Researcher: A tryptophan on one of the target's helices, flanked by lysine and leucine, marks this site on a putative bacterial pre-16S rRNA nuclease.

The target is: MKKTTKTSSHIFIGFDFGLKRIGVAIGQTITKHARPLDTIKAKSGIPDWNALTKIINKWLPDALIVGIPLHMDGTDQTISHHARQFAKSLHKRYQLPVYETDERLTTKDARERLFAQGGYQALQDGQVDRVAAQLILQNWLAAKSDKNN

The starting minibinder is: DEEREELSREYNELILRLAEEFKELIKTDPSEAFRLLKTIMFLMVFDPKVIDRRVIREVLRELEEAIKAVTDDPQFRDFYERFKKEVLELMQ

This is the structural model for those sequences.
Amino acid sequence: MKKTTKTSSHIFIGFDFGLKRIGVAIGQTITKHARPLDTIKAKSGIPDWNALTKIINKWLPDALIVGIPLHMDGTDQTISHHARQFAKSLHKRYQLPVYETDERLTTKDARERLFAQGGYQALQDGQVDRVAAQLILQNWLAAKSDKNN
Amino acid sequence: DEEREELSREYNELILRLAEEFKELIKTDPSEAFRLLKTIMFLMVFDPKVIDRRVIREVLRELEEAIKAVTDDPQFRDFYERFKKEVLELMQ
């Protein structure tokens, strides 16, 4: 927000969807920074809705971002369909805007970053998922700033 | 290091300015004021080592005074009180 009498900013929660685990990150437009937040268990792509609702109620985000895990050629794979259904469920349950974004390579990037920091121990359950969600949201925030301001 | 100190100065200046904006905004536009409250509290929770403890204490005082003075909306008080506890824990 440039030279106005009030500052416009938004809080977003981003998701790295997986069939067994869903990584969660949070970020905001004023700093354009995202941080890992949590990892939610899932069963065949169905999240622990109680845990997810607690996160939504705690942070009260303005919108939600879901990474869609595509094939490297940009086509859908089976998990892409599950991720899009997850995005639809989020919108239906929370009545918040939900945006889908391409997440090719974010999980690989997250593993590489964590391994560089602390070897195989840094790749514990849940850590990769959270960092992947962070990267998804970070990329979204960078792209969104070009269009909102 | 110098990058950390520059970031800290920028965040401290930013959060103080946002707190001043909040005090006026809550009087005229509660919806935008609540969005701004979320932004301010989020800065303190996820970047606590970047923001000076004295600045955090001042901002919390200003937010609390403004909320108490202007609104009977439990959404403001409930959100503020939840995150105030978390901020204070992170300062320990």
């Amino acid at each position: 927000m440039k030279k106005t009498t009030k500052t416009s900013s938004h809080i977003f929660i981003g998701f790295d969807f997986g069939l067994k685990r869903i990584g969660v990150a949070i970020g905001q437009t004023i700093t354009k920074h995202a941080r890992p937040l949590d990892t939610i268990k899932a069963k065949s792509g169905i999240p622990d809705w109680n845990a997810l609702t607690k996160i939504i109620n705690k942070w009260l985000p303005d919108a939600l971002i879901v990474g869609i895990p595509l094939h490297m050629d940009g086509t859908d794979q089976t998990i892409s369909h599950h991720a899009r259904q997850f995005a639809k469920s989020l919108h239906k349950r929370y009545q918040l805007p939900v945006y889908e974004t391409d997440e090719r390579l974010t999980t690989k990037d997250a593993r590489e970053r964590l391994f560089a920091q602390g070897g195989y121990q840094a790749l514990q359950d849940g850590q990769v998922d959270r960092v992947a969600a962070q990267l998804i949201l970070q990329n979204w925030l960078a792209a969104k700033s070009d269009k909102n301001n | 290091d110098e990058e950390r100190e520059e970031l800290s100065r920028e965040y401290n200046e930013l959060i103080l300015r946002l707190a001043e904006e909040f005090k006026e905004l809550i009087k005229t536009d509660p919806s935008e004021a609540f969005r701004l409250l979320k932004t301010i509290m989020f800065l303190m929770v996820f970047d606590p080592k970047v923001i000076d403890r004295r600045v955090i204490r001042e901002v919390l005082r200003e937010l609390e005074e403004a909320i108490k003075a202007v609104t009977d909306d439990p959404q403001f008080r409930d959100f503020y009180e939840r995150f105030k506890k978390e901020v204070l824990e992170l300062m320990q």

Modeller: The structures and changes in binding are all predictions rather than measurements. Each mutant carries replacements in the binder and is compared with the template, the best design so far.

Researcher: Arg82, in helix 4, hydrogen-bonds to the backbone of target Asn57 and Lys58. What does p.Arg82Tyr do?

Modeller: It ranks lower. Tyrosine only grazes target Lys58, and the lost hydrogen bonds, with nothing to offset them, are the likely cost.

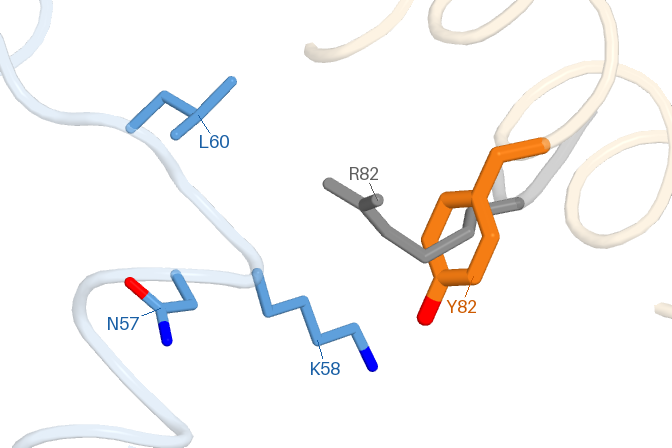
The replacement p.Arg82Tyr, old side chain gray and new orange, with target Asn57, Lys58 and Leu60 in blue. Here and below, any dashes link polar atoms that lie close in one sampled model; the text goes by what most predictions agree on, which may be fewer bonds.

Researcher: Glu32, in helix 2, brushes target Lys6, and Phe79, in helix 4, rests on target Leu60. What about p.Glu32Val/p.Phe79Leu?

Modeller: Predicted binding is much weaker, and the binder cannot be placed reliably. Losing the ring may loosen packing, but the two effects cannot be separated.

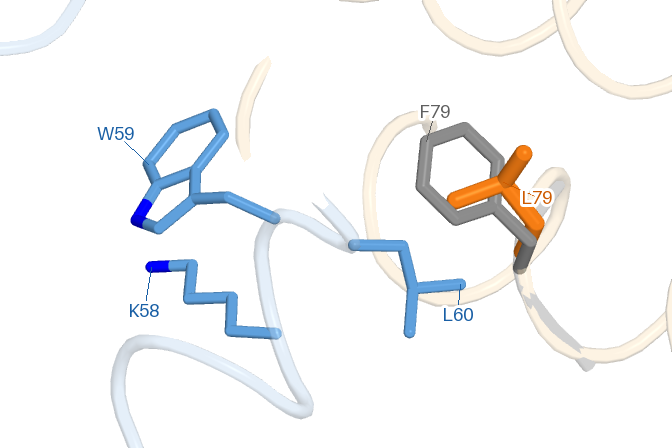
The replacement p.Phe79Leu, overlaid on the template's pose, with target Lys58, Trp59 and Leu60.

Researcher: And p.Leu25Asn/p.Phe34Ile/p.Phe83Tyr? The originals, in helices 1, 2 and 4, touch target Lys6, Leu60, and the Lys58 and Trp59 pair, respectively.

Modeller: This mutant ranks worse. Its pose is uncertain, so contacts cannot tell us which replacement is responsible.

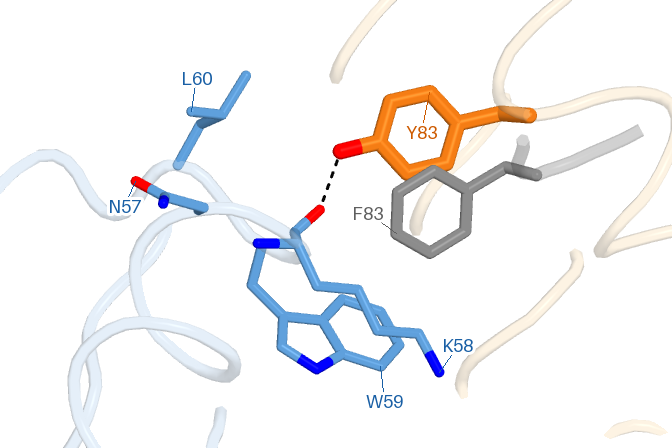
The replacement p.Phe83Tyr beside target Asn57, Lys58, Trp59 and Leu60.

Researcher: In helix 2, Phe42 covers target Ile11, Ile26, Gly27 and Gln28, while Phe46 meets target Ile26, Arg35, Leu37 and Trp59. How does p.Phe42Met/p.Phe46Tyr/p.Phe83Pro fare?

Modeller: It ranks far lower, without a dependable pose. Altered central packing or a proline distorting helix 4 could each contribute.

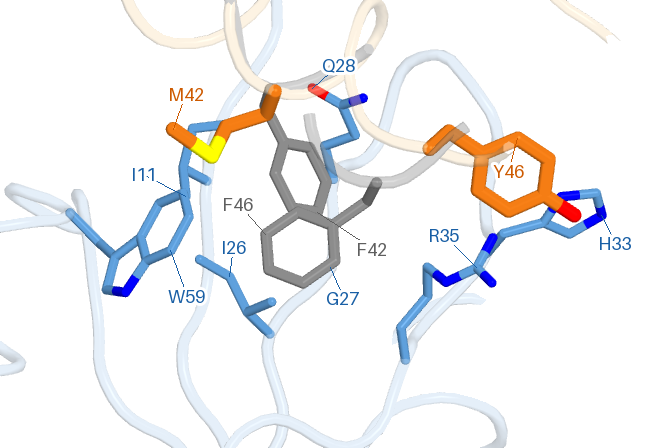
The replacements p.Phe42Met/p.Phe46Tyr, overlaid on the template's pose, near target Ile11, Ile26, Arg35 and Trp59.

Researcher: Lys38, in helix 2, lies against target Leu60, hydrogen-bonds to its backbone and forms a salt bridge with target Asp62. What happens with p.Lys38Gln?

Modeller: Predicted affinity is far lower, and no clear pose emerges. Glutamine is shorter and neutral, so it probably cannot serve both partners.

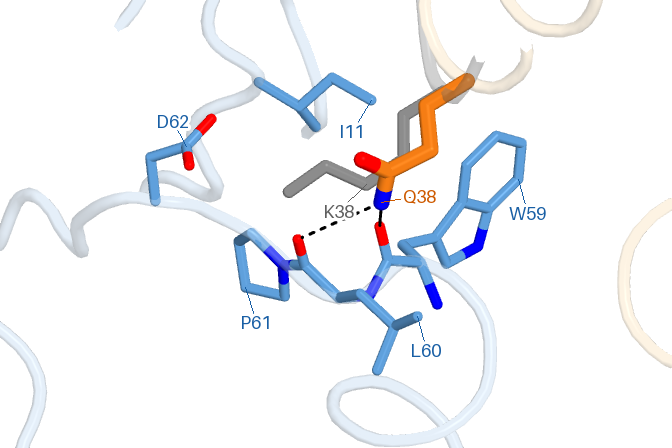
The replacement p.Lys38Gln near target Trp59, Leu60 and Asp62.

Researcher: Val45, in helix 2, touches target Trp59, while Arg77, in helix 4, has no lasting target contact. What about p.Val45Ile/p.Arg77Lys?

Modeller: The pair ranks far higher and becomes the template. Ile45 still meets the tryptophan and Lys77 stays off the interface. Binder Arg35 gains a backbone hydrogen bond to target Ser9, and binder Thr39 reaches target Gln28. Isoleucine's extra carbon plausibly improves the fit, though no mutant isolates it.

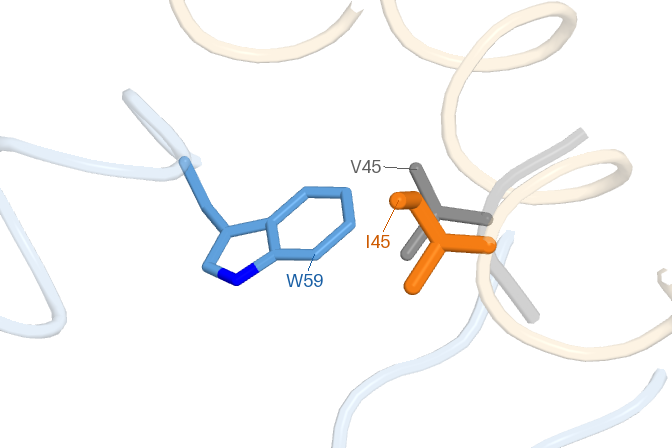
The replacement p.Val45Ile against target Trp59.

Researcher: Asp47, in the loop after helix 2, makes a salt bridge with target Arg35. What does p.Asp47Asn do?

Modeller: It is predicted to strengthen binding and is carried forward. Asn47 only skims that arginine, but binder Phe46 gains a backbone hydrogen bond to it. A neutral residue may let the neighbouring backbone settle better.

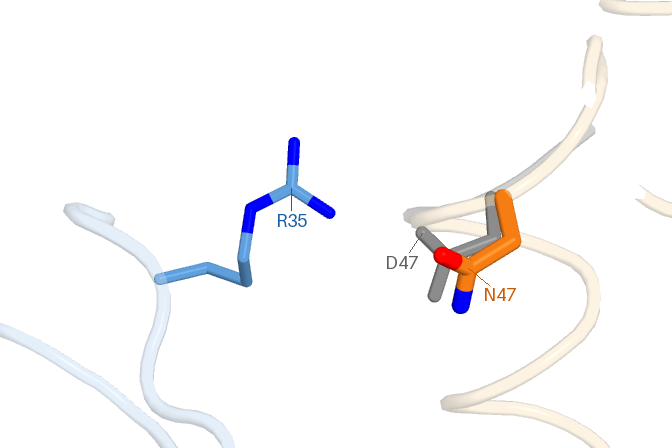
The replacement p.Asp47Asn beside target Arg35.

Researcher: The binder's own Arg35, in helix 2, touches target Ser9 and pairs with target Asp62. Phe79 now grazes target Lys58 through Leu60, and Arg82 bonds to that lysine's backbone. And p.Arg35Gln/p.Phe79Tyr/p.Arg82Asn?

Modeller: It ranks about the same, so the template stays. The salt bridge and Arg82's bond go, but Gln35 makes a backbone hydrogen bond to target Ser9, and Tyr79 bonds to target Trp59's backbone. Gains may offset losses.

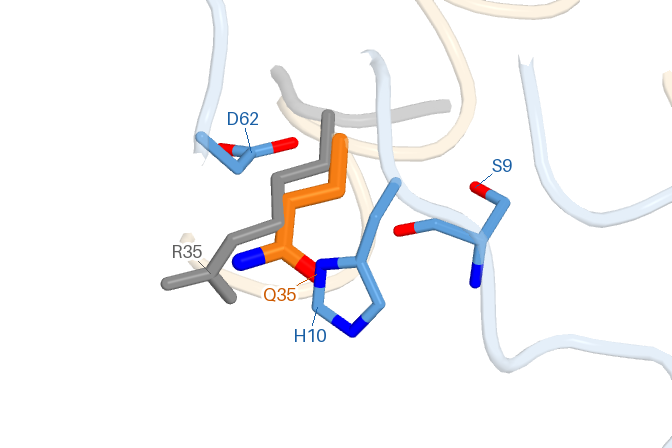
The replacement p.Arg35Gln with target Ser9, His10 and Asp62.

Researcher: Phe83 leans on target Lys58 and Trp59. What about p.Phe83Leu?

Modeller: Predicted affinity is essentially unchanged, and leucine is not adopted. It keeps both contacts, suggesting that a ring is optional here.

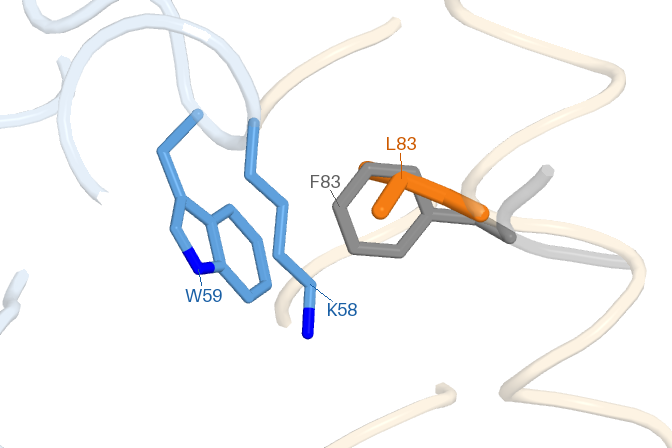
The replacement p.Phe83Leu against target Lys58 and Trp59.

Researcher: In helix 2, Phe34 sits on target Leu60 and Leu36 brushes target Ser9. How does p.Phe34Tyr/p.Leu36Pro rank?

Modeller: Far worse. Both contacts persist, but binder Thr39 loses target Ile30, and binder Arg82 its bond to target Lys58. Proline may distort this central helix, although tyrosine could share the blame.

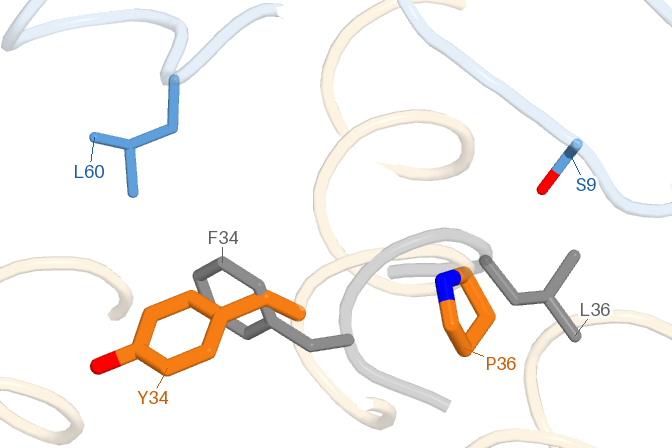
The replacements p.Phe34Tyr/p.Leu36Pro with target Ser9 and Leu60.

Researcher: Lys38 still links target Leu60 and Asp62. What does p.Lys38Trp do?

Modeller: It is predicted to weaken binding greatly, leaving the pose unresolved. As with glutamine, the missing positive charge is a likely cause, and the bulk may fit poorly too.

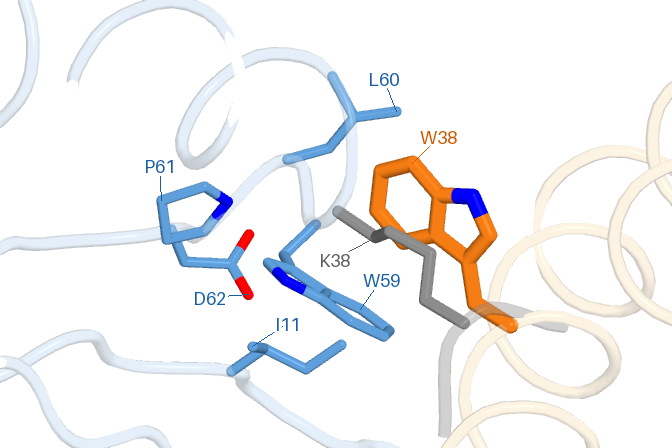
The replacement p.Lys38Trp near target Trp59, Leu60 and Asp62.

Researcher: Glu86, in helix 4, forms a salt bridge with target Lys58. And p.Glu86Gln?

Modeller: Predicted binding is far weaker. Gln86 scarcely reaches target Lys58 and Trp59, and contacts shift elsewhere. Since glutamine is nearly the same size, the negative charge appears to be what matters.

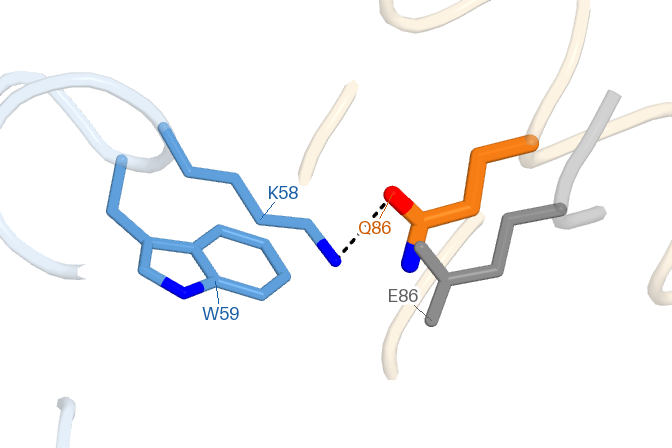
The replacement p.Glu86Gln beside target Lys58 and Trp59.

Researcher: Tyr11, in helix 1, hydrogen-bonds to target His33, and Phe83 remains against target Lys58 and Trp59. What about p.Tyr11Met/p.Phe83His?

Modeller: The ranking hardly moves, and the template stands. Met11 has no steady target partner, while His83 keeps the packing and adds a hydrogen bond to target Lys58's backbone. The two may cancel.

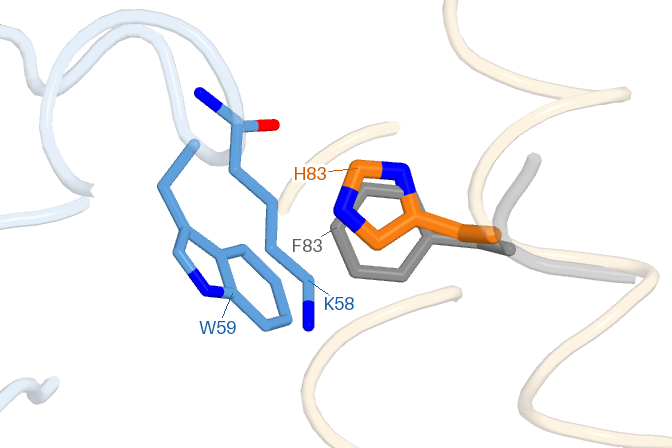
The replacement p.Phe83His with target Lys58 and Trp59.

Researcher: Phe46 nestles among target Ile26, Arg35 and Trp59, with its backbone bond to the arginine. What follows from p.Phe46Gln?

Modeller: Much lower predicted affinity, with no trustworthy placement. A polar amide probably cannot replace a ring on this largely hydrophobic patch.

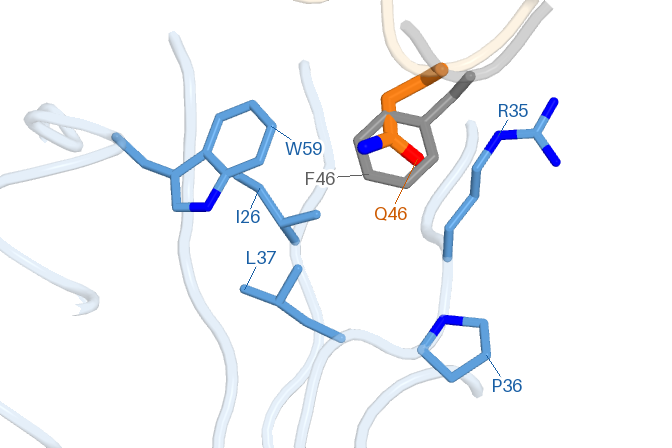
The replacement p.Phe46Gln among target Ile26, Arg35, Leu37 and Trp59.

Researcher: Thr39, in helix 2, hydrogen-bonds to target Ser9 and touches target Gln28 and Ile30. Ala69, in helix 3, lacks steady target contact, and Phe83 meets target Lys58 and Trp59. How does p.Thr39Val/p.Ala69Glu/p.Phe83His fare?

Modeller: It ranks better, and all three enter the template. Val39 gives up the hydrogen bond but fits against target Ser9, Ile11, Gln28 and Ile30. His83 again bonds to target Lys58's backbone, and Glu69 stays off the interface. Swapping hydroxyl for methyl may suit the two isoleucines, but the credit cannot be divided.

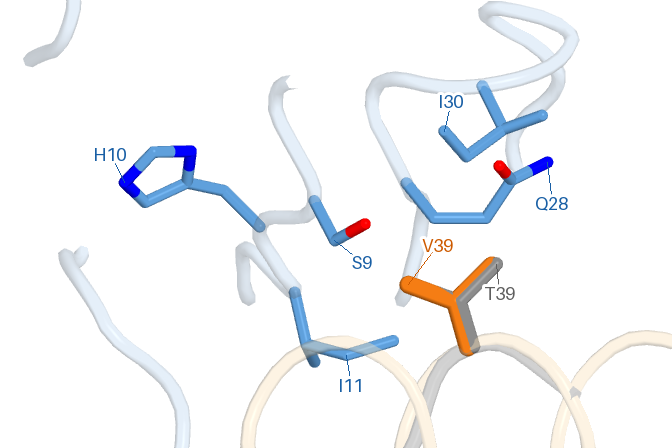
The replacement p.Thr39Val among target Ser9, Ile11, Gln28 and Ile30.

Researcher: Binder Arg35 now lies against target Ser9 and Asp62. What about p.Arg35Leu?

Modeller: That ranks far lower. Leucine keeps only the serine contact. Glutamine is tolerated in the earlier combination, so polarity may matter here more than charge itself.

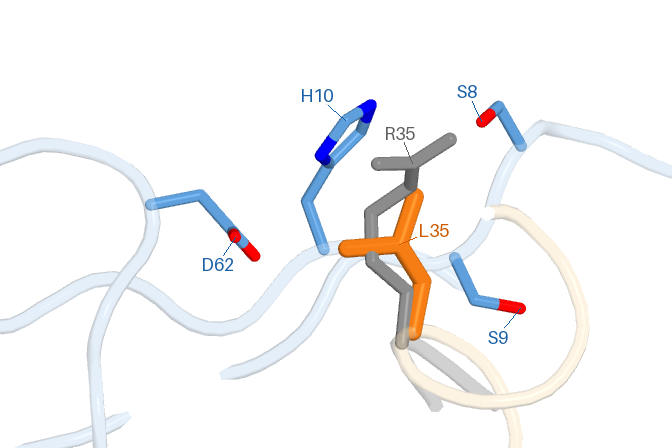
The replacement p.Arg35Leu near target Ser9, His10 and Asp62.

Researcher: Leu18, in helix 1, lightly touches target Ile30. And p.Leu18Phe?

Modeller: Predicted binding is weaker. Phenylalanine makes fuller contact with that isoleucine, so the contacts do not explain the drop.

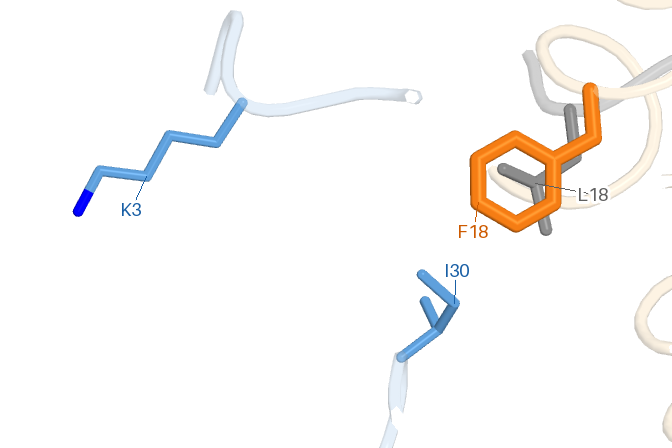
The replacement p.Leu18Phe with target Lys3 and Ile30.

Researcher: Which design ranks highest overall?

Modeller: The one carrying p.Thr39Val/p.Val45Ile/p.Asp47Asn/p.Ala69Glu/p.Arg77Lys/p.Phe83His. It ranks far better than the start, with a confidently predicted interface.

Its sequence is: DEEREELSREYNELILRLAEEFKELIKTDPSEAFRLLKVIMFLMIFNPKVIDRRVIREVLRELEEAIKEVTDDPQFKDFYERHKKEVLELMQ

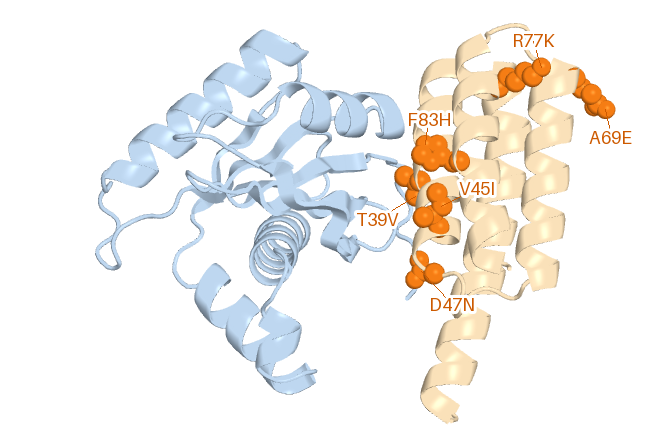
The final complex, target pale blue and binder pale orange, with side chains that differ from the start as orange spheres.

Researcher: What does this target want from a binder?

Modeller: The predictions favor a hydrophobic face on binder helix 2, with Val39, Phe42, Ile45 and Phe46 spanning target Ile11, Ile26, Ile30 and Trp59. Around it they favor two charged anchors, binder Lys38 for target Asp62 and binder Glu86 for target Lys58. They also prefer a polar residue at binder position 35 and neutral Asn47, which hydrogen-bonds to target Arg35 in the final design. Binder position 83 is more forgiving, accepting phenylalanine, leucine or histidine.

They disfavor neutralizing either anchor, putting an amide at binder position 46, or placing rings at 18 and 82. Proline in the contacting helices also looks best avoided, though it appears only alongside other replacements.